# Side-chain replacements in a minibinder for a phosphomevalonate dehydratase small subunit-like domain

The target was Phosphomevalonate dehydratase small subunit-like domain-containing protein.

Target sequence: MIIHGRTLHPGTATGTPIRLTAPLSFWGGTDNQGRIVDAHHPQCGALLTGRILLMESGRGSSSASSVLAEQIRARTAPAAIILSRPDPIIPLGALVAAELYHLNLPVVVARYDELPDDALLHVSATPAGATITV

Starting binder sequence: NKIEIKVMKLYKILMRKAFKLIDELRGYGSEERYKQSKKQHLELVLKFLALYYKREVEEEERRNQ

Predicted structure:
């Protein structure tokens, strides 16, 4: 299966998916170890580190971008982030980390509804476009 | 000094790339939201550059002791 998407930040990644069932802000909703810590989130306690994060869009403000950039620096961030709607919050965090730390977390806009929950995903994001391969 | 020069170069690059990103996403809201997004991204860039500068100064001081 190959899903095509729009690249918001280039990079490549391989990992298992984690599909958010409720909105999440990296600021306040995650810790620097890459876990969901919002007690009201249905996936509280889940580890995002190294996963292909599937979510609708970024939540919060530039503080959420800064938390993501710090998680990238600390090697605790997701391996990639797939958004169903474009937003500037997530890719700005990835951009800052790329320029300051030379670490590229791919950020892609794609319809991820049909991606399996139990398979290894391969994300390839280039300026020309992005693919998610199962 | 070297740290300040590096920070200035990073500022120019980050500002250019951040505004390009925001411009590419312009169609997802009102013009007012677009302008607010630019302000938020400027504040983030400045916040991160201040953090980067502080970390670089602290690292340099540790090496000299």
């Amino acid at each position: 299966m190959i899903i095509h998407g729009r690249t918001l930040h280039p990079g490549t990644a391989t990992g298992t998916p984690i599909r958010l069932t409720a909105p999440l802000s990296f600021w306040g909703g995650t810790d620097n170890q890459g876990r969901i810590v919002d007690a009201h989130h249905p996936q509280c306690g889940a580890l995002l580190t190294g996963r292909i994060l599937l979510m609708e869009s970024g939540r919060g403000s530039s503080s959420a971008s800064s938390v993501l950039a710090e998680q990238i620096r600390a090697r605790t961030a997701p391996a990639a982030i797939i958004l169903s709607r474009p937003d500037p919050i997530i890719p700005l965090g990835a951009l800052v980390a790329a320029e300051l730390y030379h670490l590229n977390l791919p950020v892609v806009v794609a319809r991820y509804d049909e991606l399996p929950d139990d398979a290894l995903l391969h994300v390839s994001a280039t300026p020309a476009g992005a693919t998610i391969t199962v | 000094n070297k740290i300040e020069i590096k920070v200035m170069k990073l500022y120019k690059i980050l500002m250019r790339k951040a505004f390009k990103l925001i411009d590419e996403l312009r169609g997802y809201g009102s013009e007012e939201r677009y302008k607010q997004s630019k302000k938020q991204h400027l504040e983030l860039v400045l916040k991160f550059l201040a953090l980067y500068y502080k970390r670089e100064v602290e690292e340099e001081e540790r090496r000299n002791q």

All structures and changes in binding described here were computed, not measured.

## F48M

F48M was flagged as probably far tighter than its parent, the starting binder. On the binder's second helix, F48 had rested against the target's S66, A69, V96 and L100. Methionine kept S66 and V96, gave up the others and reached E70.

Nearby, binder K47 gained a hydrogen bond to target S66 and binder L14 reached target L100, while binder H41 lost target P88. A flexible chain may have let the helices settle better than a rigid ring did. This design became the parent.

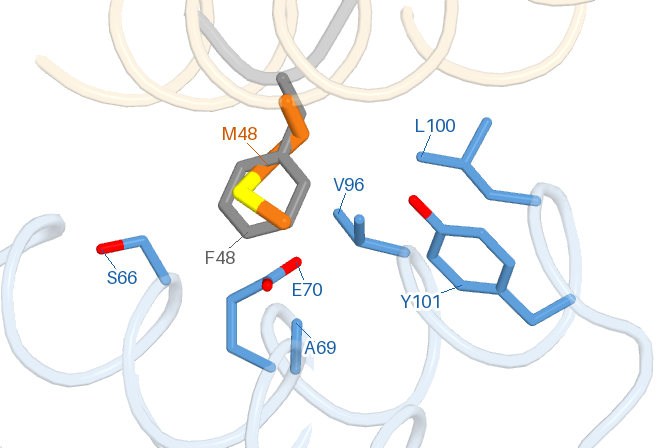
F48M beside target S66, E70, V96 and L100, with the old side chain in gray, the new one in orange and target residues in blue. Each close-up shows one of several predicted models, with close polar atoms joined by dashes; the text goes by what most predictions agree on, which may be fewer bonds.

## Y52F

The story with Y52F was that it was predicted to bind about as well as the parent. Both rings, on the second helix, lay against the target's L100 and Y101, suggesting that the tyrosine hydroxyl added little. The parent kept Y52.

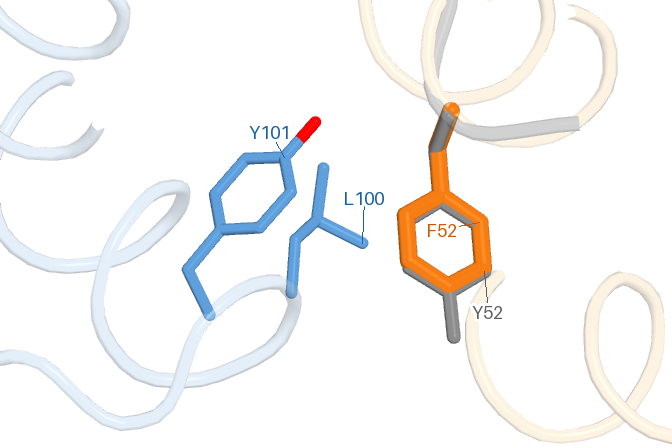
Y52F with target L100 and Y101.

## L10F

The thing to know about L10F is that it left the modelled interaction essentially as strong as before. Leucine at this first-helix position already touched target L100, and the larger phenylalanine found no further partner. Either hydrophobic side chain seemed adequate, and L10 stayed.

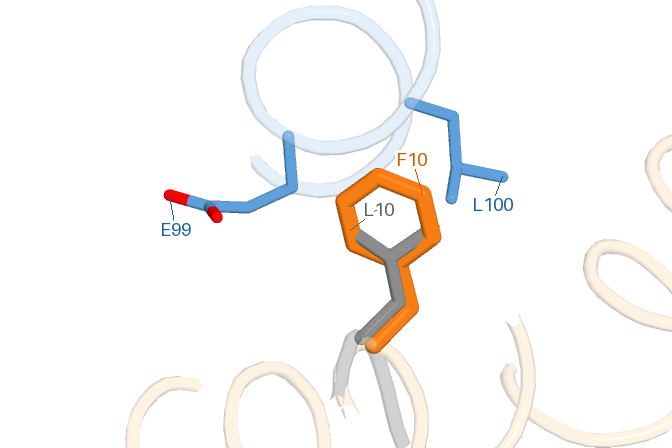
L10F near target E99 and L100.

## K17Y+L25A

What K17Y+L25A did was lower the predicted affinity sharply. In the parent's first helix, K17 lay along target L95 and formed a salt bridge with E99, while L25 covered the target's loop residues D87 and P88.

The new complex could not be placed reliably, so its contacts are unknown. Tyrosine removed a charge and alanine removed most of a hydrophobic side chain, and either could have mattered. The pair was dropped.

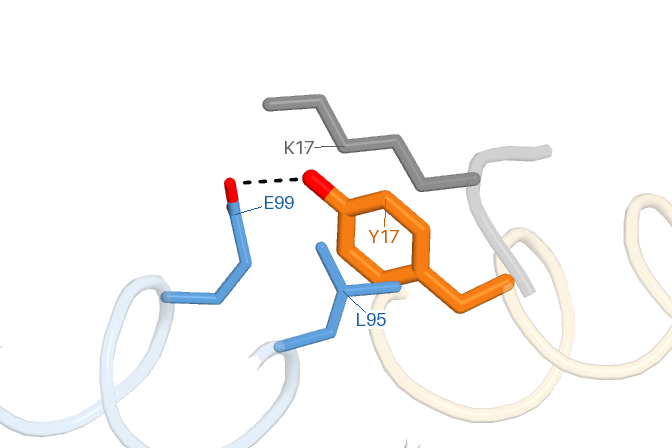
K17Y with target L95 and E99.

## G29L+Q40N

G29L+Q40N rendered the binder stickier toward the target in the prediction. G29, in a binder loop, had made no stable contact, whereas leucine reached target P88. On the second helix, Q40 had leaned on target S62, and the shorter asparagine only grazed S61 and S62.

Covering a proline ring with leucine is a plausible gain, but the replacements came together and neither can take the credit alone. Both were carried into the new parent.

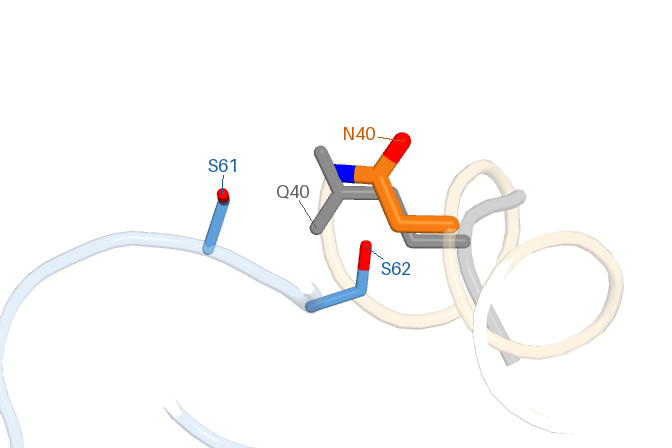
Q40N beside target S61 and S62.

## I13N+A18W

For I13N+A18W, the computed verdict was weaker binding than the parent's. Both sit on the first helix. I13 had rested on target E99, which asparagine hardly reached. A18 had only brushed target L92 and L95, while tryptophan pressed against P88 and L92.

Meanwhile, binder L21 and I22 lost target L92, and binder L25 lost target D87. The bulky ring may have displaced its neighbours, though the loss at position 13 could also have contributed. Neither replacement was kept.

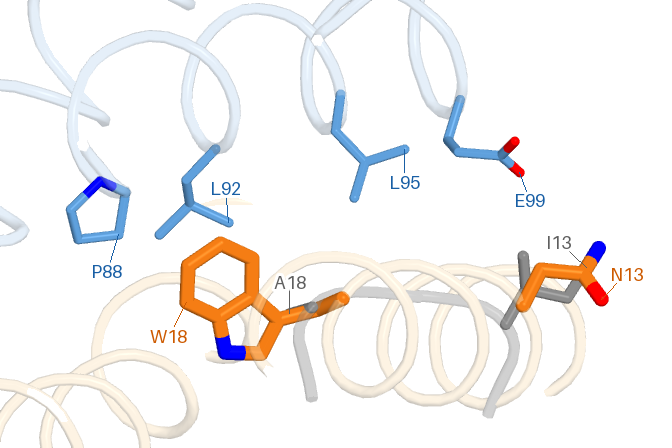
A18W and I13N with target P88, L92, L95 and E99.

## L10I+R55V

L10I+R55V came up as probably much looser than the parent. Isoleucine preserved the contact with target L100. On the second helix, R55 had formed a salt bridge with target E70 and a hydrogen bond to Y101, while lying against the like-charged R73. Valine held none of these.

Binder Y28 also lost its hydrogen bond to target R6, and binder I22 left target L92. Losing arginine's polar contacts is a tempting explanation, but this design could not separate that from the change in shape at position 10. The parent stood.

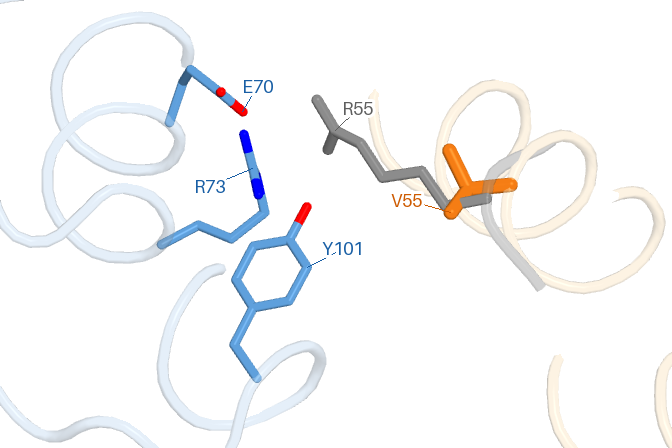
R55V with target E70, R73 and Y101.

## I22R

As for the I22R variant, it was expected to bind the target about the same as the parent. I22, on the first helix, had touched target L92, and arginine found no lasting partner. That hydrophobic contact appeared dispensable, but the replacement offered no advantage and was left behind.

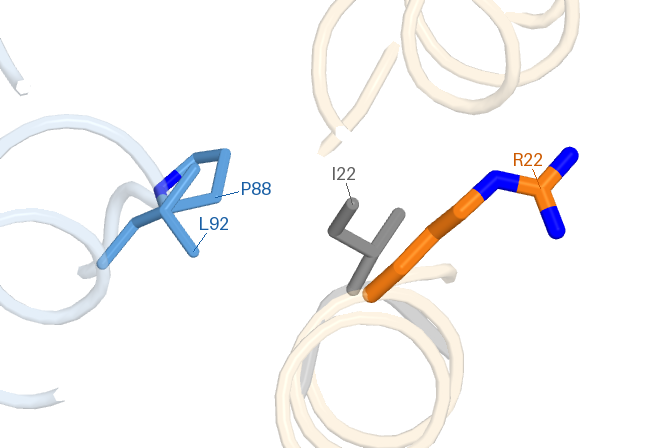
I22R near target P88 and L92.

## L21F+L25E

The main point about L21F+L25E is that it greatly weakened the predicted interaction. On the first helix, phenylalanine kept L21's contacts with target P91 and L92 and added P88. Glutamate abandoned L25's place against target D87 and P88 for a salt bridge with target R6, which lost its hydrogen bond to binder Y28.

An acid may be a poor substitute for leucine beside the acidic D87, or the new ring may have fitted awkwardly. The added contacts did not compensate, and the pair was discarded.

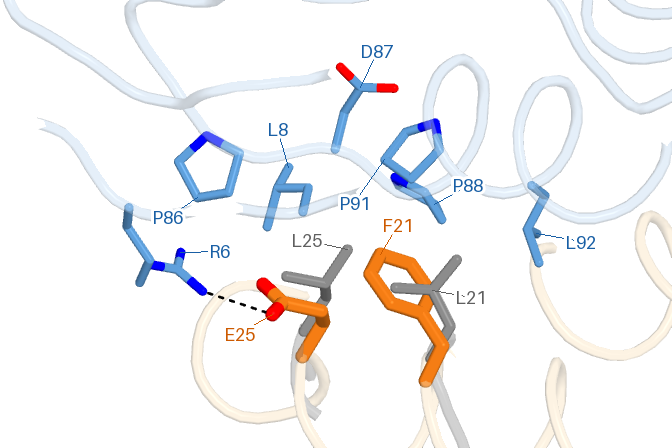
L21F and L25E with target R6, D87, P88, P91 and L92.

## L44F

The effect of L44F was to lower the computed affinity. From the second helix, L44 met the target's S65, S66, L92 and V96. Phenylalanine retained these and added S62, but binder K47 lost its hold on target S66, hydrogen bond included. The ring was perhaps too bulky to share that space, and L44 remained.

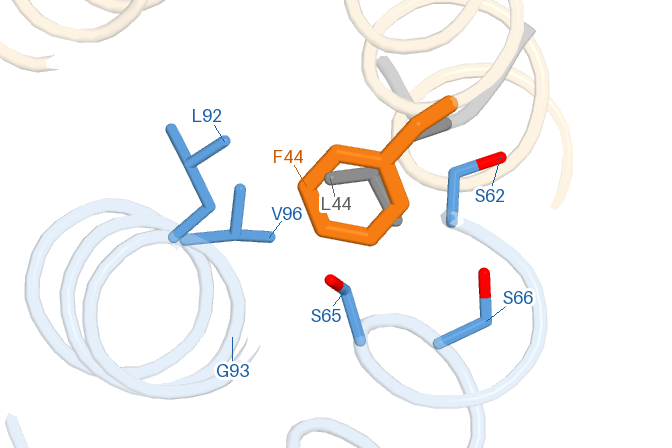
L44F among target S62, S65, S66, L92 and V96.

## K17N

K17N made the modelled binder no more or less sticky. Asparagine still touched target L95 and exchanged the salt bridge to E99 for a hydrogen bond. A neutral polar partner for that glutamate therefore seemed sufficient here. The parent retained lysine.

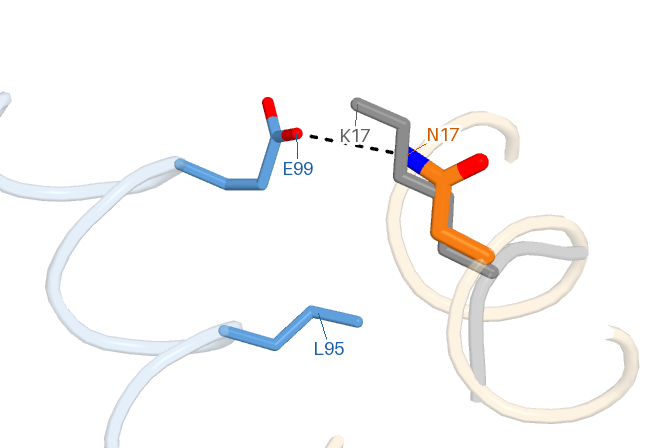
K17N beside target L95 and E99.

## L14R

On L14R, the call was for far weaker predicted binding. L14 had projected from the first helix onto the target's V96, E99 and L100. No trustworthy arrangement emerged for the arginine design, so there were no new contacts to inspect. A long, charged side chain was probably hard to accommodate on this largely hydrophobic patch, and it was not adopted.

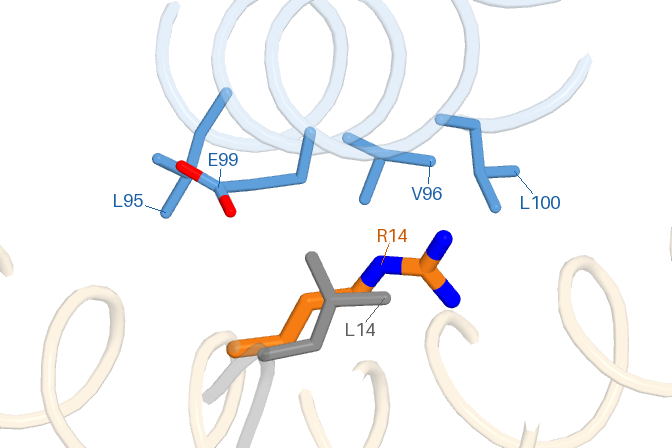
L14R with target L95, V96, E99 and L100.

## L44V+R55V

L44V+R55V registered as probably indistinguishable from the parent. V44 kept target S65 and L92, lost S66 and V96, and picked up S62. V55 again made no stable contact. Binder H41 gained a hydrogen bond to the backbone of target P88, while binder Y28 and K47 lost theirs to target R6 and S66.

R55 was thus not essential in every setting. Either the changes around position 44 offset its loss, or L10I had contributed much of the earlier drop. The parent was unchanged.

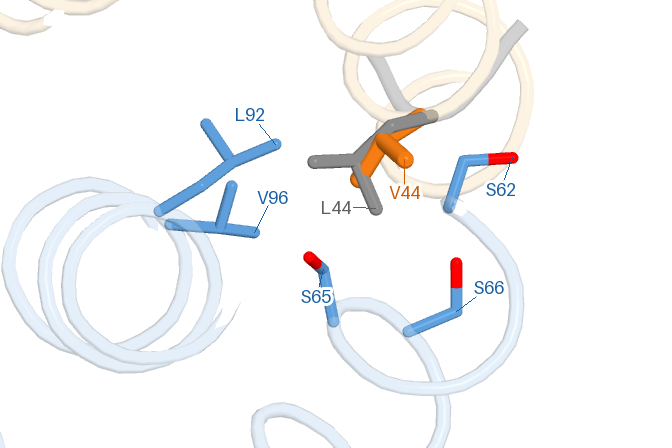
L44V among target S62, S65, S66, L92 and V96.

## I13K+Y52D

The deal with I13K+Y52D was that it was predicted to bind much worse. Lysine stayed against target E99 and added a salt bridge to it. Aspartate kept Y52's contact with target L100 but lost Y101, and binder I22 came off target L92.

Since phenylalanine had been tolerated at position 52, exchanging the ring for a charge beside a leucine is a likely cause, although I13K was never tested alone. Neither went forward.

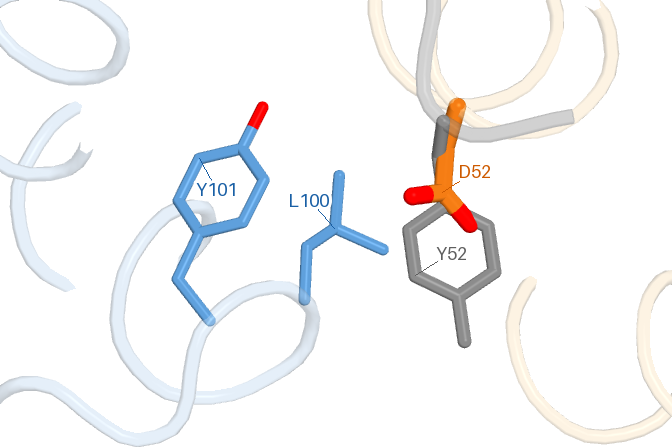
Y52D with target L100 and Y101.

## R33K

What mattered about R33K was that it left the computed strength of the interaction about where it was. R33, on the second helix, had only skimmed target P88 and I89, and lysine made no persistent contact. A charge-preserving swap at the rim presumably had little to disturb, and R33 stayed.

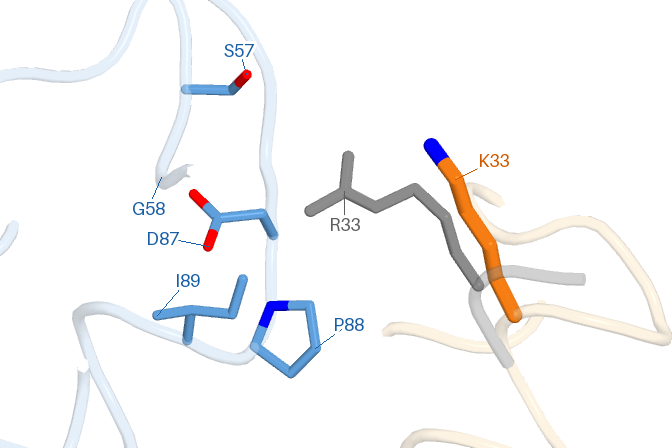
R33K near target D87, P88 and I89.

## A18G

What A18G did to this binder was raise its predicted affinity. Glycine, like alanine, made only glancing contact with target L92 and L95, but binder L14, a turn away, now reached L95.

Glycine usually costs a helix some stability, yet removing the methyl group may have allowed a closer approach here. The contacts at position 18 itself did not explain the gain. This design became the parent.

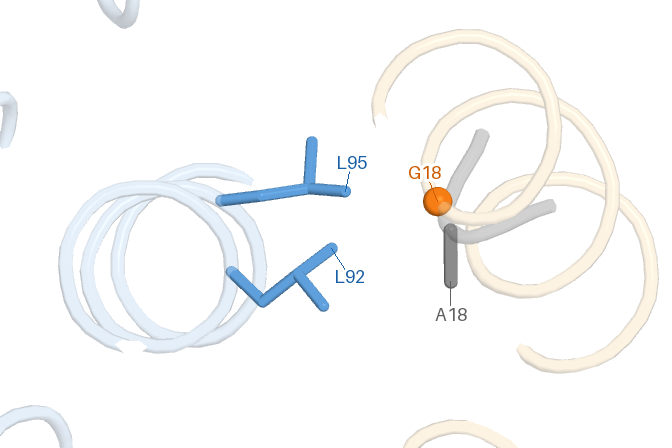
A18G beside target L92 and L95.

## L49F

L49F left the binder less sticky in the model. L49, on the second helix, had scarcely reached target L100, and phenylalanine settled onto it. Binder M48 also gained target L100 and Y101, but binder L10 lost L100, and binder K47 moved its hydrogen bond from target S66 to S63. The ring seemed to rearrange a surface that was already well served, and it was not kept.

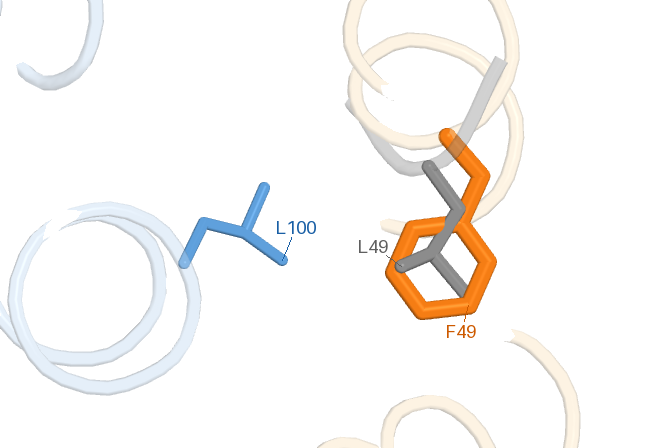
L49F with target L100.

## L14K

For L14K, the predicted result was binding far weaker than the parent's. Leucine had covered target L95, V96 and E99. Lysine touched V96, E99 and L100 without forming a salt bridge, while binder L10 and I13 lost target L100 and E99, respectively.

Together with L14R, this suggested that burying a positive charge here was costly despite the nearby glutamate. L14 was retained.

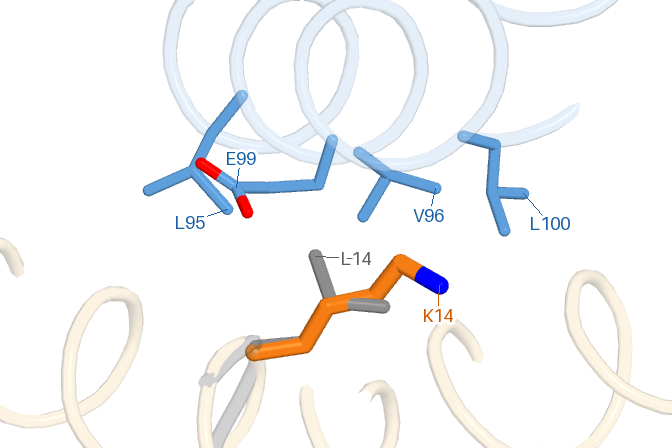
L14K with target L95, V96, E99 and L100.

## A18G+G29L+Q40N+F48M

The best design overall combined A18G+G29L+Q40N+F48M. It was predicted to bind far better than the starting binder, and its interface was modelled with confidence.

Final sequence: NKIEIKVMKLYKILMRKGFKLIDELRGYLSEERYKQSKKNHLELVLKMLALYYKREVEEEERRNQ

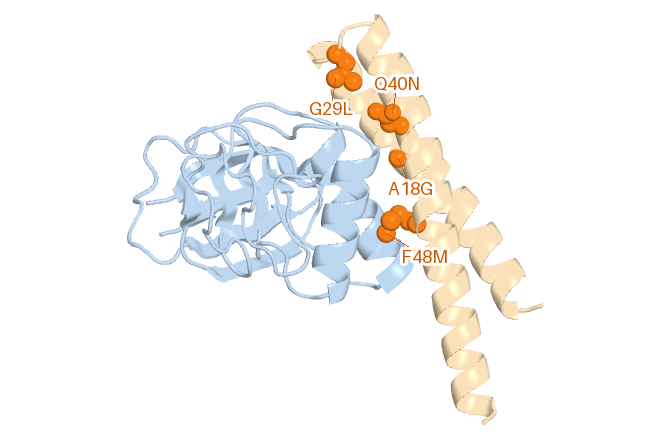
The whole final complex, with the target in pale blue, the binder in pale orange and side chains that differ from the start as orange spheres.

## What this target wants from a binder

The predictions favored hydrophobic coverage of the target's P88, P91, L92, L95, V96 and L100, supplied largely by binder L14, L21, L25, L44 and M48. The clearest preferences were leucine over a positive charge at binder position 14 and flexible methionine over phenylalanine at 48. Glycine was preferred at 18, and L29 with N40 helped as a pair. Position 52 accepted tyrosine or phenylalanine, and position 10 leucine or phenylalanine.

Around that core, the favored design paired binder K17 with target E99, binder K47 with target S66, and binder R55 with target E70 and Y101. There was some latitude: asparagine served at 17, and valine at 55 was tolerated alongside L44V, though not alongside L10I.

The predictions argued against positive charge at binder position 14 and phenylalanine at 44, 48 or 49. With less certainty, because the replacements came in pairs, they also disfavored acids at 25 or 52, tryptophan at 18, and K17Y with L25A. Overall, they favored moderately sized hydrophobic side chains that left room for their neighbours to reach the target.